The binder, a nanobody, covers a pocket in steroid delta-isomerase from Nocardioides, along with the strands and loops at its rim. The pocket is lined largely by aromatic and aliphatic side chains but also contains acidic ones. All structures and outcomes here are model predictions, and experiments might show otherwise.

Target sequence: MGASRETILETIQKYVDLVATGSSADVVALYADGATLEDPVGSDVLTTREQIASFYGTLDGLEQSGRLLFARVAGNEAAFSFELATKAGDQTFTLAPIDVMTFDDDGRITSMRAFWSGEDMAVS

Starting binder sequence: QVQLVESGGGLVQAGGSLRLSCAASGSTFRIVLMGWYRQAPGKQREVVATSTSNGVTDYADSVKGRFTISRDNDKNTVDLQMNNLKPEDTADYYCRAVKWTSSINLLEYWGQGTQVTVSS

Predicted starting complex, target first:
């Protein structure tokens, strides 16, 4: 018994909105207990709620905007991309990673892996 | 954490040249932009030149053709060759680095600055 496709898509859109303009605590609340986070893929995997909270806590000081570009759902898993624009000084830094997530039966995130590198960044 | 150390400032006569250097140390992986900024007394800090990790450069109009930014990704350095210096180039020059710390976050780092004085 897994989360519905609709629930997973709603969680993805909520994640994007909260990362861009919400509080870090609200992002962390989307994660299940025991979830893992790897961002970018190839870096240390975060395995505790405290590590995940610290990871998202950096958002609370940023001026950002975001939009979902696409999502694909398969069973309890999804891959999606969203564009996140962050202002720093007189420049805007834009990245559109591809995130791969897994979900529990309640639609909470059980793992997140973000695919990106420095070559994917745009500056304007 | 990234630490930036500038060098190469000093006193030079108008028409002369200086080369500034900035070295980044610490957690330098994923520094995606390095650049030089300057601030004259009583003025706002302004961009001079920037270089991205994939080689895109940009220059303030006031320095185009006179200044050249170069970046060495292996050494994590960014240099500013300043030719045909003018008294209006007198300022404190600061190195800046921008690092993606994750897909959702970036940090800015600034050096302590190096003084350039161009005498007439």
């Amino acid at each position: 018994m897994g989360a519905s496709r609709e629930t997973i898509l709603e969680t993805i859109q909520k994640y994007v909105d909260l990362v861009a303009t919400g509080s870090s605590a609200d992002v962390v609340a989307l994660y299940a207990d025991g979830a893992t986070l790897e961002d970018p893929v190839g870096s240390d995997v975060l395995t505790t709620r405290e590590q995940i909270a610290s990871f998202y806590g950096t958002l609370d000081g940023l001026e950002q905007s975001g939009r979902l570009l696409f999502a694909r759902v398969a069973g309890n898993e999804a891959a999606f991309s969203f564009e996140l624009a962050t202002k720093a000084g007189d420049q805007t830094f834009t990245l559109a990673p591809i995130d791969v997530m897994t979900f529990d039966d309640d639609g909470r995130i059980t793992s997140m892996r973000a695919f990106w590198s420095g070559e994917d960044m745009a500056v304007s | 954490q990234v630490q930036l150390v500038e060098s190469g400032g000093g006193l030079v006569q108008a028409g002369g040249s200086l080369r500034l250097s900035c070295a980044a140390s610490g957690s330098t992986f994923r520094i995606v932009l390095m650049g030089w900024y300057r601030q004259a007394p009583g003025k706002q800090r302004e961009v001079v030149a920037t270089s991205t990790s994939n080689g895109v450069t940009d220059y303030a109009d006031s320095v185009k053709g006179r200044f050249t930014i170069s970046r060495d990704n292996d050494k994590n350095t960014v240099d500013l060759q300043m030719n045909n210096l003018k008294p209006e180039d007198t300022a404190d020059y600061y190195c800046r680095a921008v690092k993606w710390t994750s897909s959702i976050n970036l940090l800015e780092y600034w050096g302590q600055g190096t003084q350039v004085t161009v005498s007439s």

Numbering is sequential along each chain and follows no antibody scheme. The binder's CDR3 enters the pocket, where S103 hydrogen-bonds to target D39 and I104 lies among target V19, F55, Y56, L59 and L84. CDR1 rests on the rim.

## Trial 1: W100R+L106I

The W100R+L106I variant is predicted to bind more avidly than the starting design. Arginine keeps tryptophan's contacts with target L95, W116 and M121 but loses F93, while isoleucine, like leucine, meets target T86 and F93. Binder I104 loses its backbone hydrogen bond to target Q64. These contacts do not explain the gain. Both substitutions carry forward.

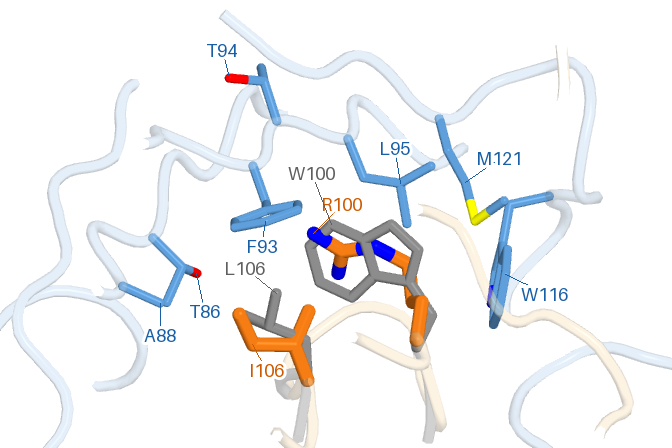
W100R+L106I near target T86, F93 and W116, with old side chains gray, new ones orange and target residues blue. In every panel, a dashed line is a polar contact in that particular model; a bond that most other predictions lack is treated as absent in the text.

## Trial 2: R30V+R100F+S103R

With R30V+R100F+S103R, predicted affinity falls below that of the best design so far. Valine loses target P40, and phenylalanine exchanges target L95 for F93. Arginine replaces serine's hydrogen bonds to target D39 with salt bridges to D39 and D99. Burying its charge may be costly, but the effects cannot be separated.

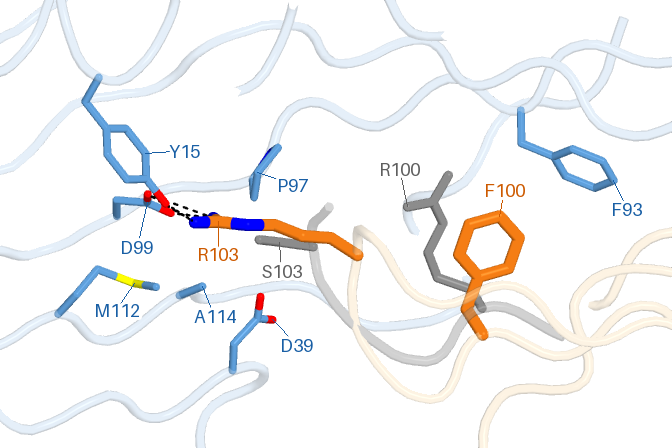
S103R and R100F near target D39, F93 and D99.

## Trial 3: V32H+I104M

For V32H+I104M, the prediction is weaker binding. Histidine adds target V123 to valine's contacts, and methionine touches the same hydrophobic wall as isoleucine. The contacts offer no clear cause.

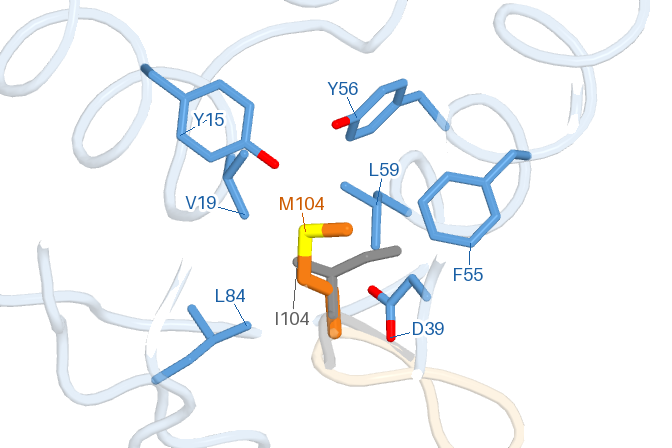
I104M among target V19, F55, Y56 and L84.

## Trial 4: S103K

The S103K variant is expected to bind less avidly than the best design so far. Lysine gives up serine's side-chain hydrogen bond to target D39, gaining one to Y15 and a salt bridge with D99. Binder L33, T52 and I104 lose contacts, suggesting that the longer side chain shifts how the nanobody sits.

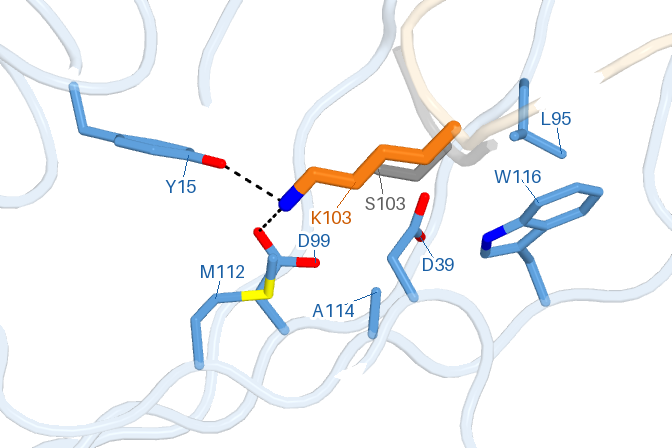
S103K near target Y15, D39 and D99.

## Trial 5: R30N

After R30N, predicted affinity holds. Asparagine stays against target W116 but no longer reaches P40, so arginine's extra reach and charge appear dispensable. The substitution is not retained.

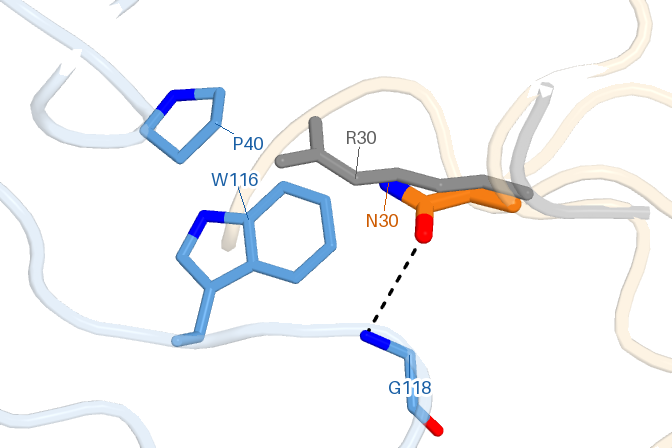
R30N beside target P40, W116 and G118.

## Trial 6: R96W+R100K+T101D

For R96W+R100K+T101D, the computed outcome is worse. Tryptophan only grazes the rim, forfeiting arginine's hydrogen bonds to target Q91 and the A88 backbone. Binder positions 100 and 101 keep their contacts, making the lost bonds a plausible cause, though one not tested alone.

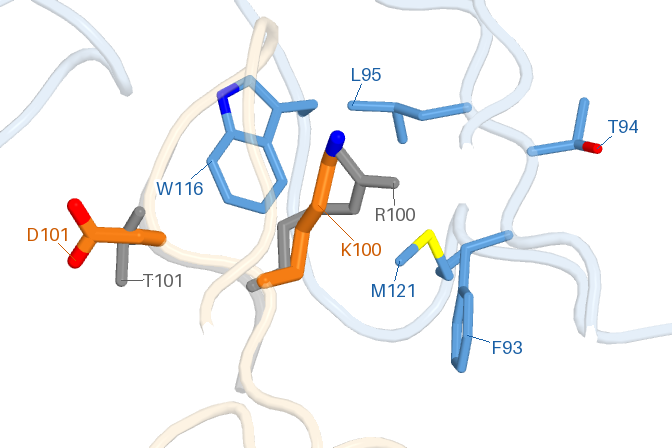
R100K and T101D near target L95, W116 and M121.

## Trial 7: I104V

The I104V variant is predicted to bind about as well as the best design so far. Valine loses target F55 but keeps V19, Y56, L59 and L84, and the backbone hydrogen bond to target Q64 returns, perhaps compensating. Isoleucine stays.

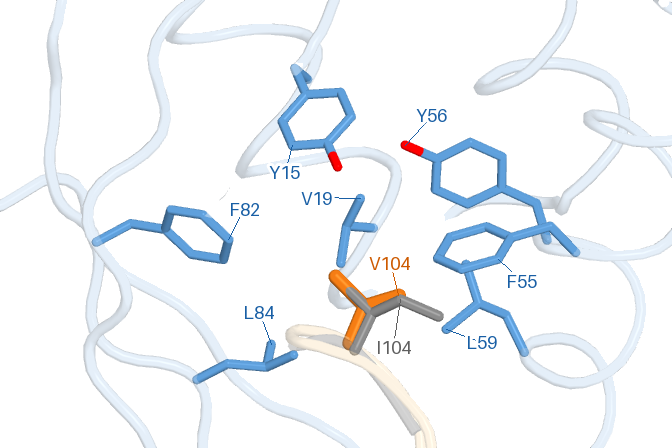
I104V among target V19, F55, Y56 and L59.

## Trial 8: S103N

As a result of S103N, modelled affinity drops sharply. Asparagine keeps the backbone hydrogen bond to target D39, but its side chain bonds to target D99 instead of D39. As with lysine, a new polar partner apparently cannot replace the bond made by serine's small hydroxyl.

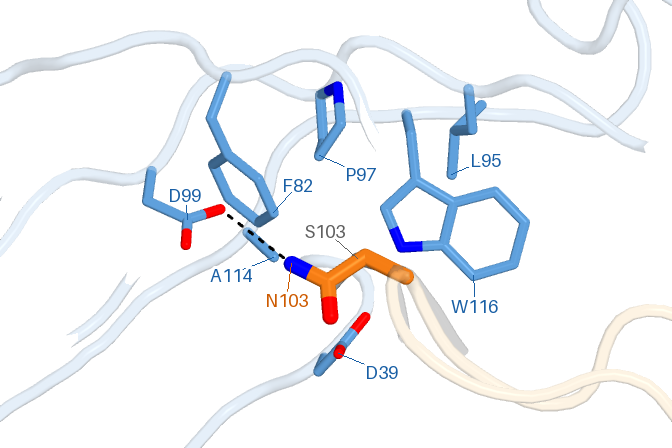
S103N near target D39, P97 and D99.

## Trial 9: S102D+S103D+I104V

For S102D+S103D+I104V, the prediction is much weaker binding. Where neutral serines stood, both aspartates sit close to target D39, and binder D103 also approaches target D99. Since I104V alone is tolerated, charge repulsion is the likely cause.

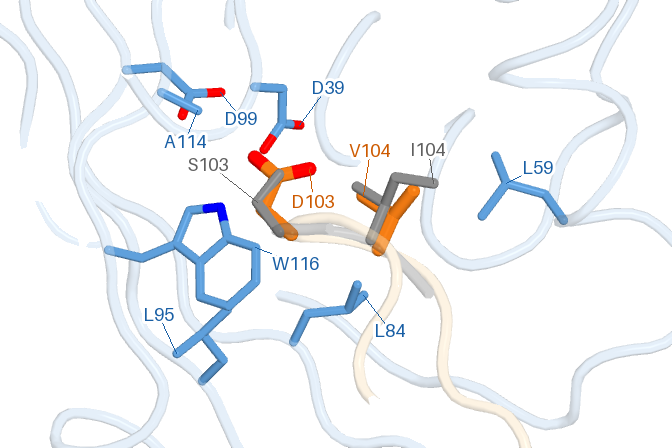
I104V and S103D near target D39, L84 and D99.

## Trial 10: V32T

The V32T variant is expected to match the best design so far. Threonine, similar to valine in shape but more polar, keeps target M121 and loses F93 at no apparent cost. It is not adopted.

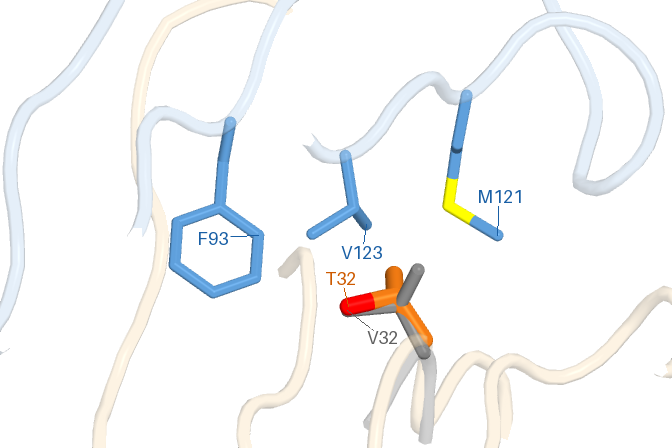
V32T beside target F93, M121 and V123.

## Trial 11: R30V+S102Y+S103H

With R30V+S102Y+S103H, computed affinity decreases greatly. Valine loses target P40 and W116, while tyrosine rests on target F55 as serine did. Histidine hydrogen-bonds to target D39 and D99, yet its ring may crowd the pocket. No single substitution can be blamed.

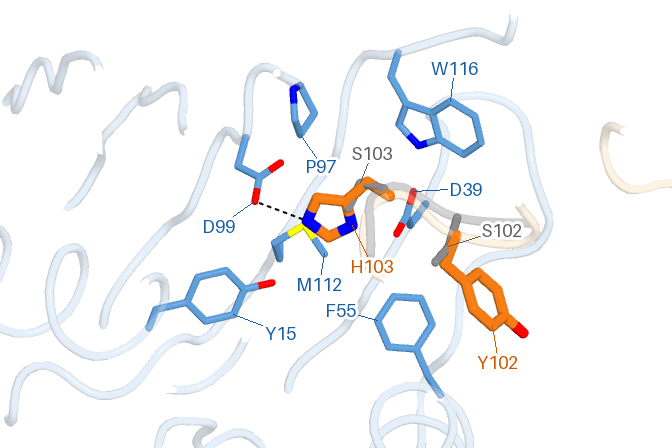
S103H and S102Y near target D39, F55 and D99.

## Trial 12: V32A

For V32A, the prediction is stronger binding. Alanine touches target F93 and M121 just as valine does, so the contacts leave the gain unexplained, although a smaller side chain may settle more easily against the rim. V32A carries forward.

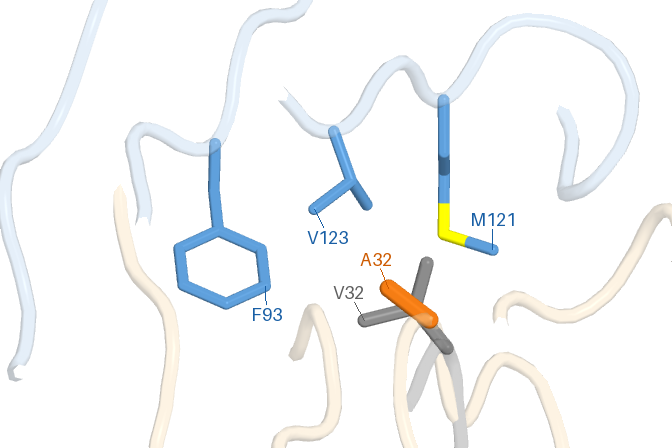
V32A beside target F93, M121 and V123.

## Trial 13: R30Y+N54L+N105G

The R30Y+N54L+N105G variant is predicted to bind more avidly than the best design so far. Tyrosine keeps target P40 and W116 and extends onto S117 and G118. Leucine, at a CDR2 position previously without stable contact, brushes target G118, E119 and M121. Glycine gives up asparagine's hydrogen bond to target T58, while binder I104 regains its backbone bond to target Q64. Broader aromatic packing or a more flexible CDR3 could be responsible, but neither is isolated. All three substitutions carry forward.

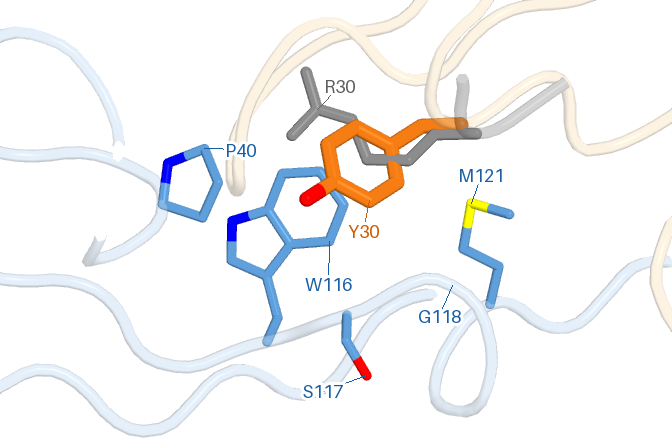
R30Y beside target P40, W116, S117 and G118.

## Trial 14: I104F+G105A

After I104F+G105A, modelled affinity holds. Phenylalanine keeps most of isoleucine's hydrophobic partners but loses target L84, and alanine adds a contact with target T58. The pocket seems to accept a ring here, at least in this pairing. Neither substitution is kept.

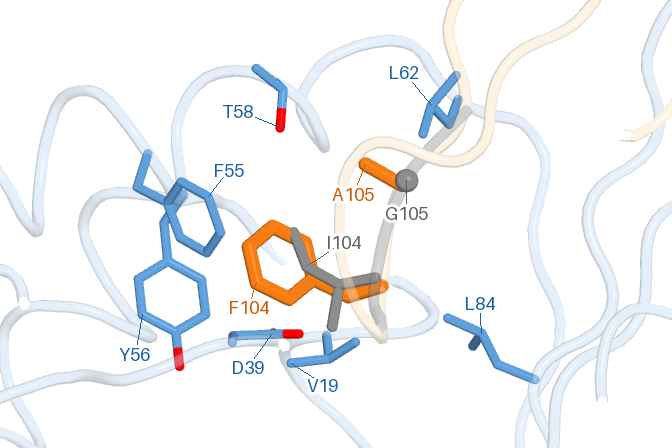
I104F+G105A near target F55, Y56, T58 and L84.

## Trial 15: S102V+S103N

For S102V+S103N, the computed outcome is far worse. The serines contact target F55, D39 and P97, but their replacements cannot be placed reliably, so the new contacts are unknown. The result is consistent with that of S103N alone.

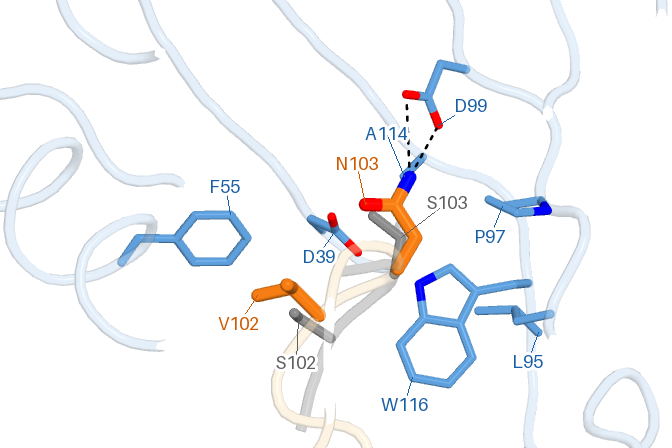
S102V+S103N with target D39, F55 and D99.

## Trial 16: Y30D

The Y30D variant is expected to bind far less avidly than the best design so far. Aspartate loses target P40 and S117 and only skims W116 and G118. Lost ring packing probably contributes, and because neutral asparagine is tolerated here in an earlier design, the negative charge may add to the cost.

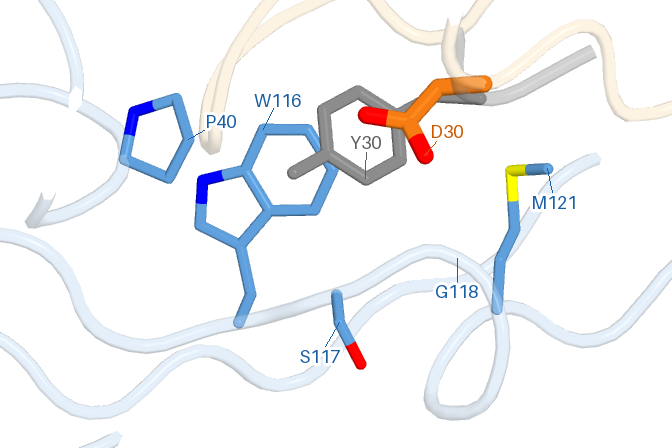
Y30D beside target P40, W116, S117 and G118.

## What the predictions favor

The best design overall comes from trial 13. It carries R30Y+V32A+N54L+W100R+N105G+L106I, has a confidently modelled interface, and is predicted to bind far better than the starting design.

Final binder sequence: QVQLVESGGGLVQAGGSLRLSCAASGSTFYIALMGWYRQAPGKQREVVATSTSLGVTDYADSVKGRFTISRDNDKNTVDLQMNNLKPEDTADYYCRAVKRTSSIGILEYWGQGTQVTVSS

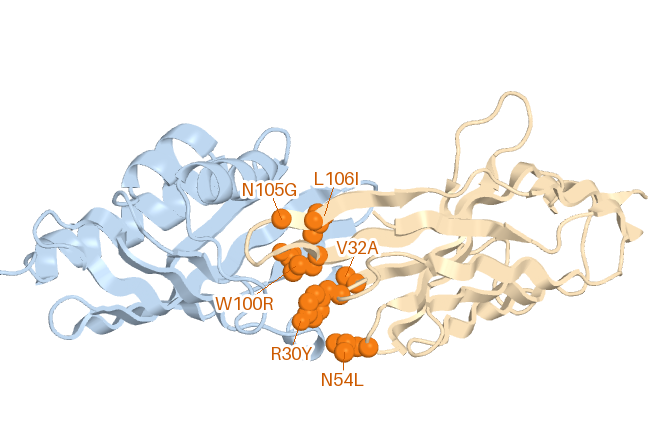
The final complex, with the target pale blue, the binder pale orange and side chains that differ from the start as orange spheres.

In the pocket, the predictions favor a small, neutral serine at binder position 103, bonded to target D39 through both backbone and side chain. Beside it, binder position 104 suits a hydrophobic residue, with some latitude in size. On the rim, they favor alanine at binder position 32 against target F93 and M121. The best combination also has binder Y30 lying across target P40 and W116, binder R96 bonding to target A88, D90 and Q91, and binder R100 and I106 covering the nearby hydrophobic surface.

The predictions disfavor aspartate at binder position 30 and acidic side chains near target D39 and D99. Most consistently, they disfavor replacing binder S103: every variant that does so fares worse, even when it gains salt bridges or hydrogen bonds.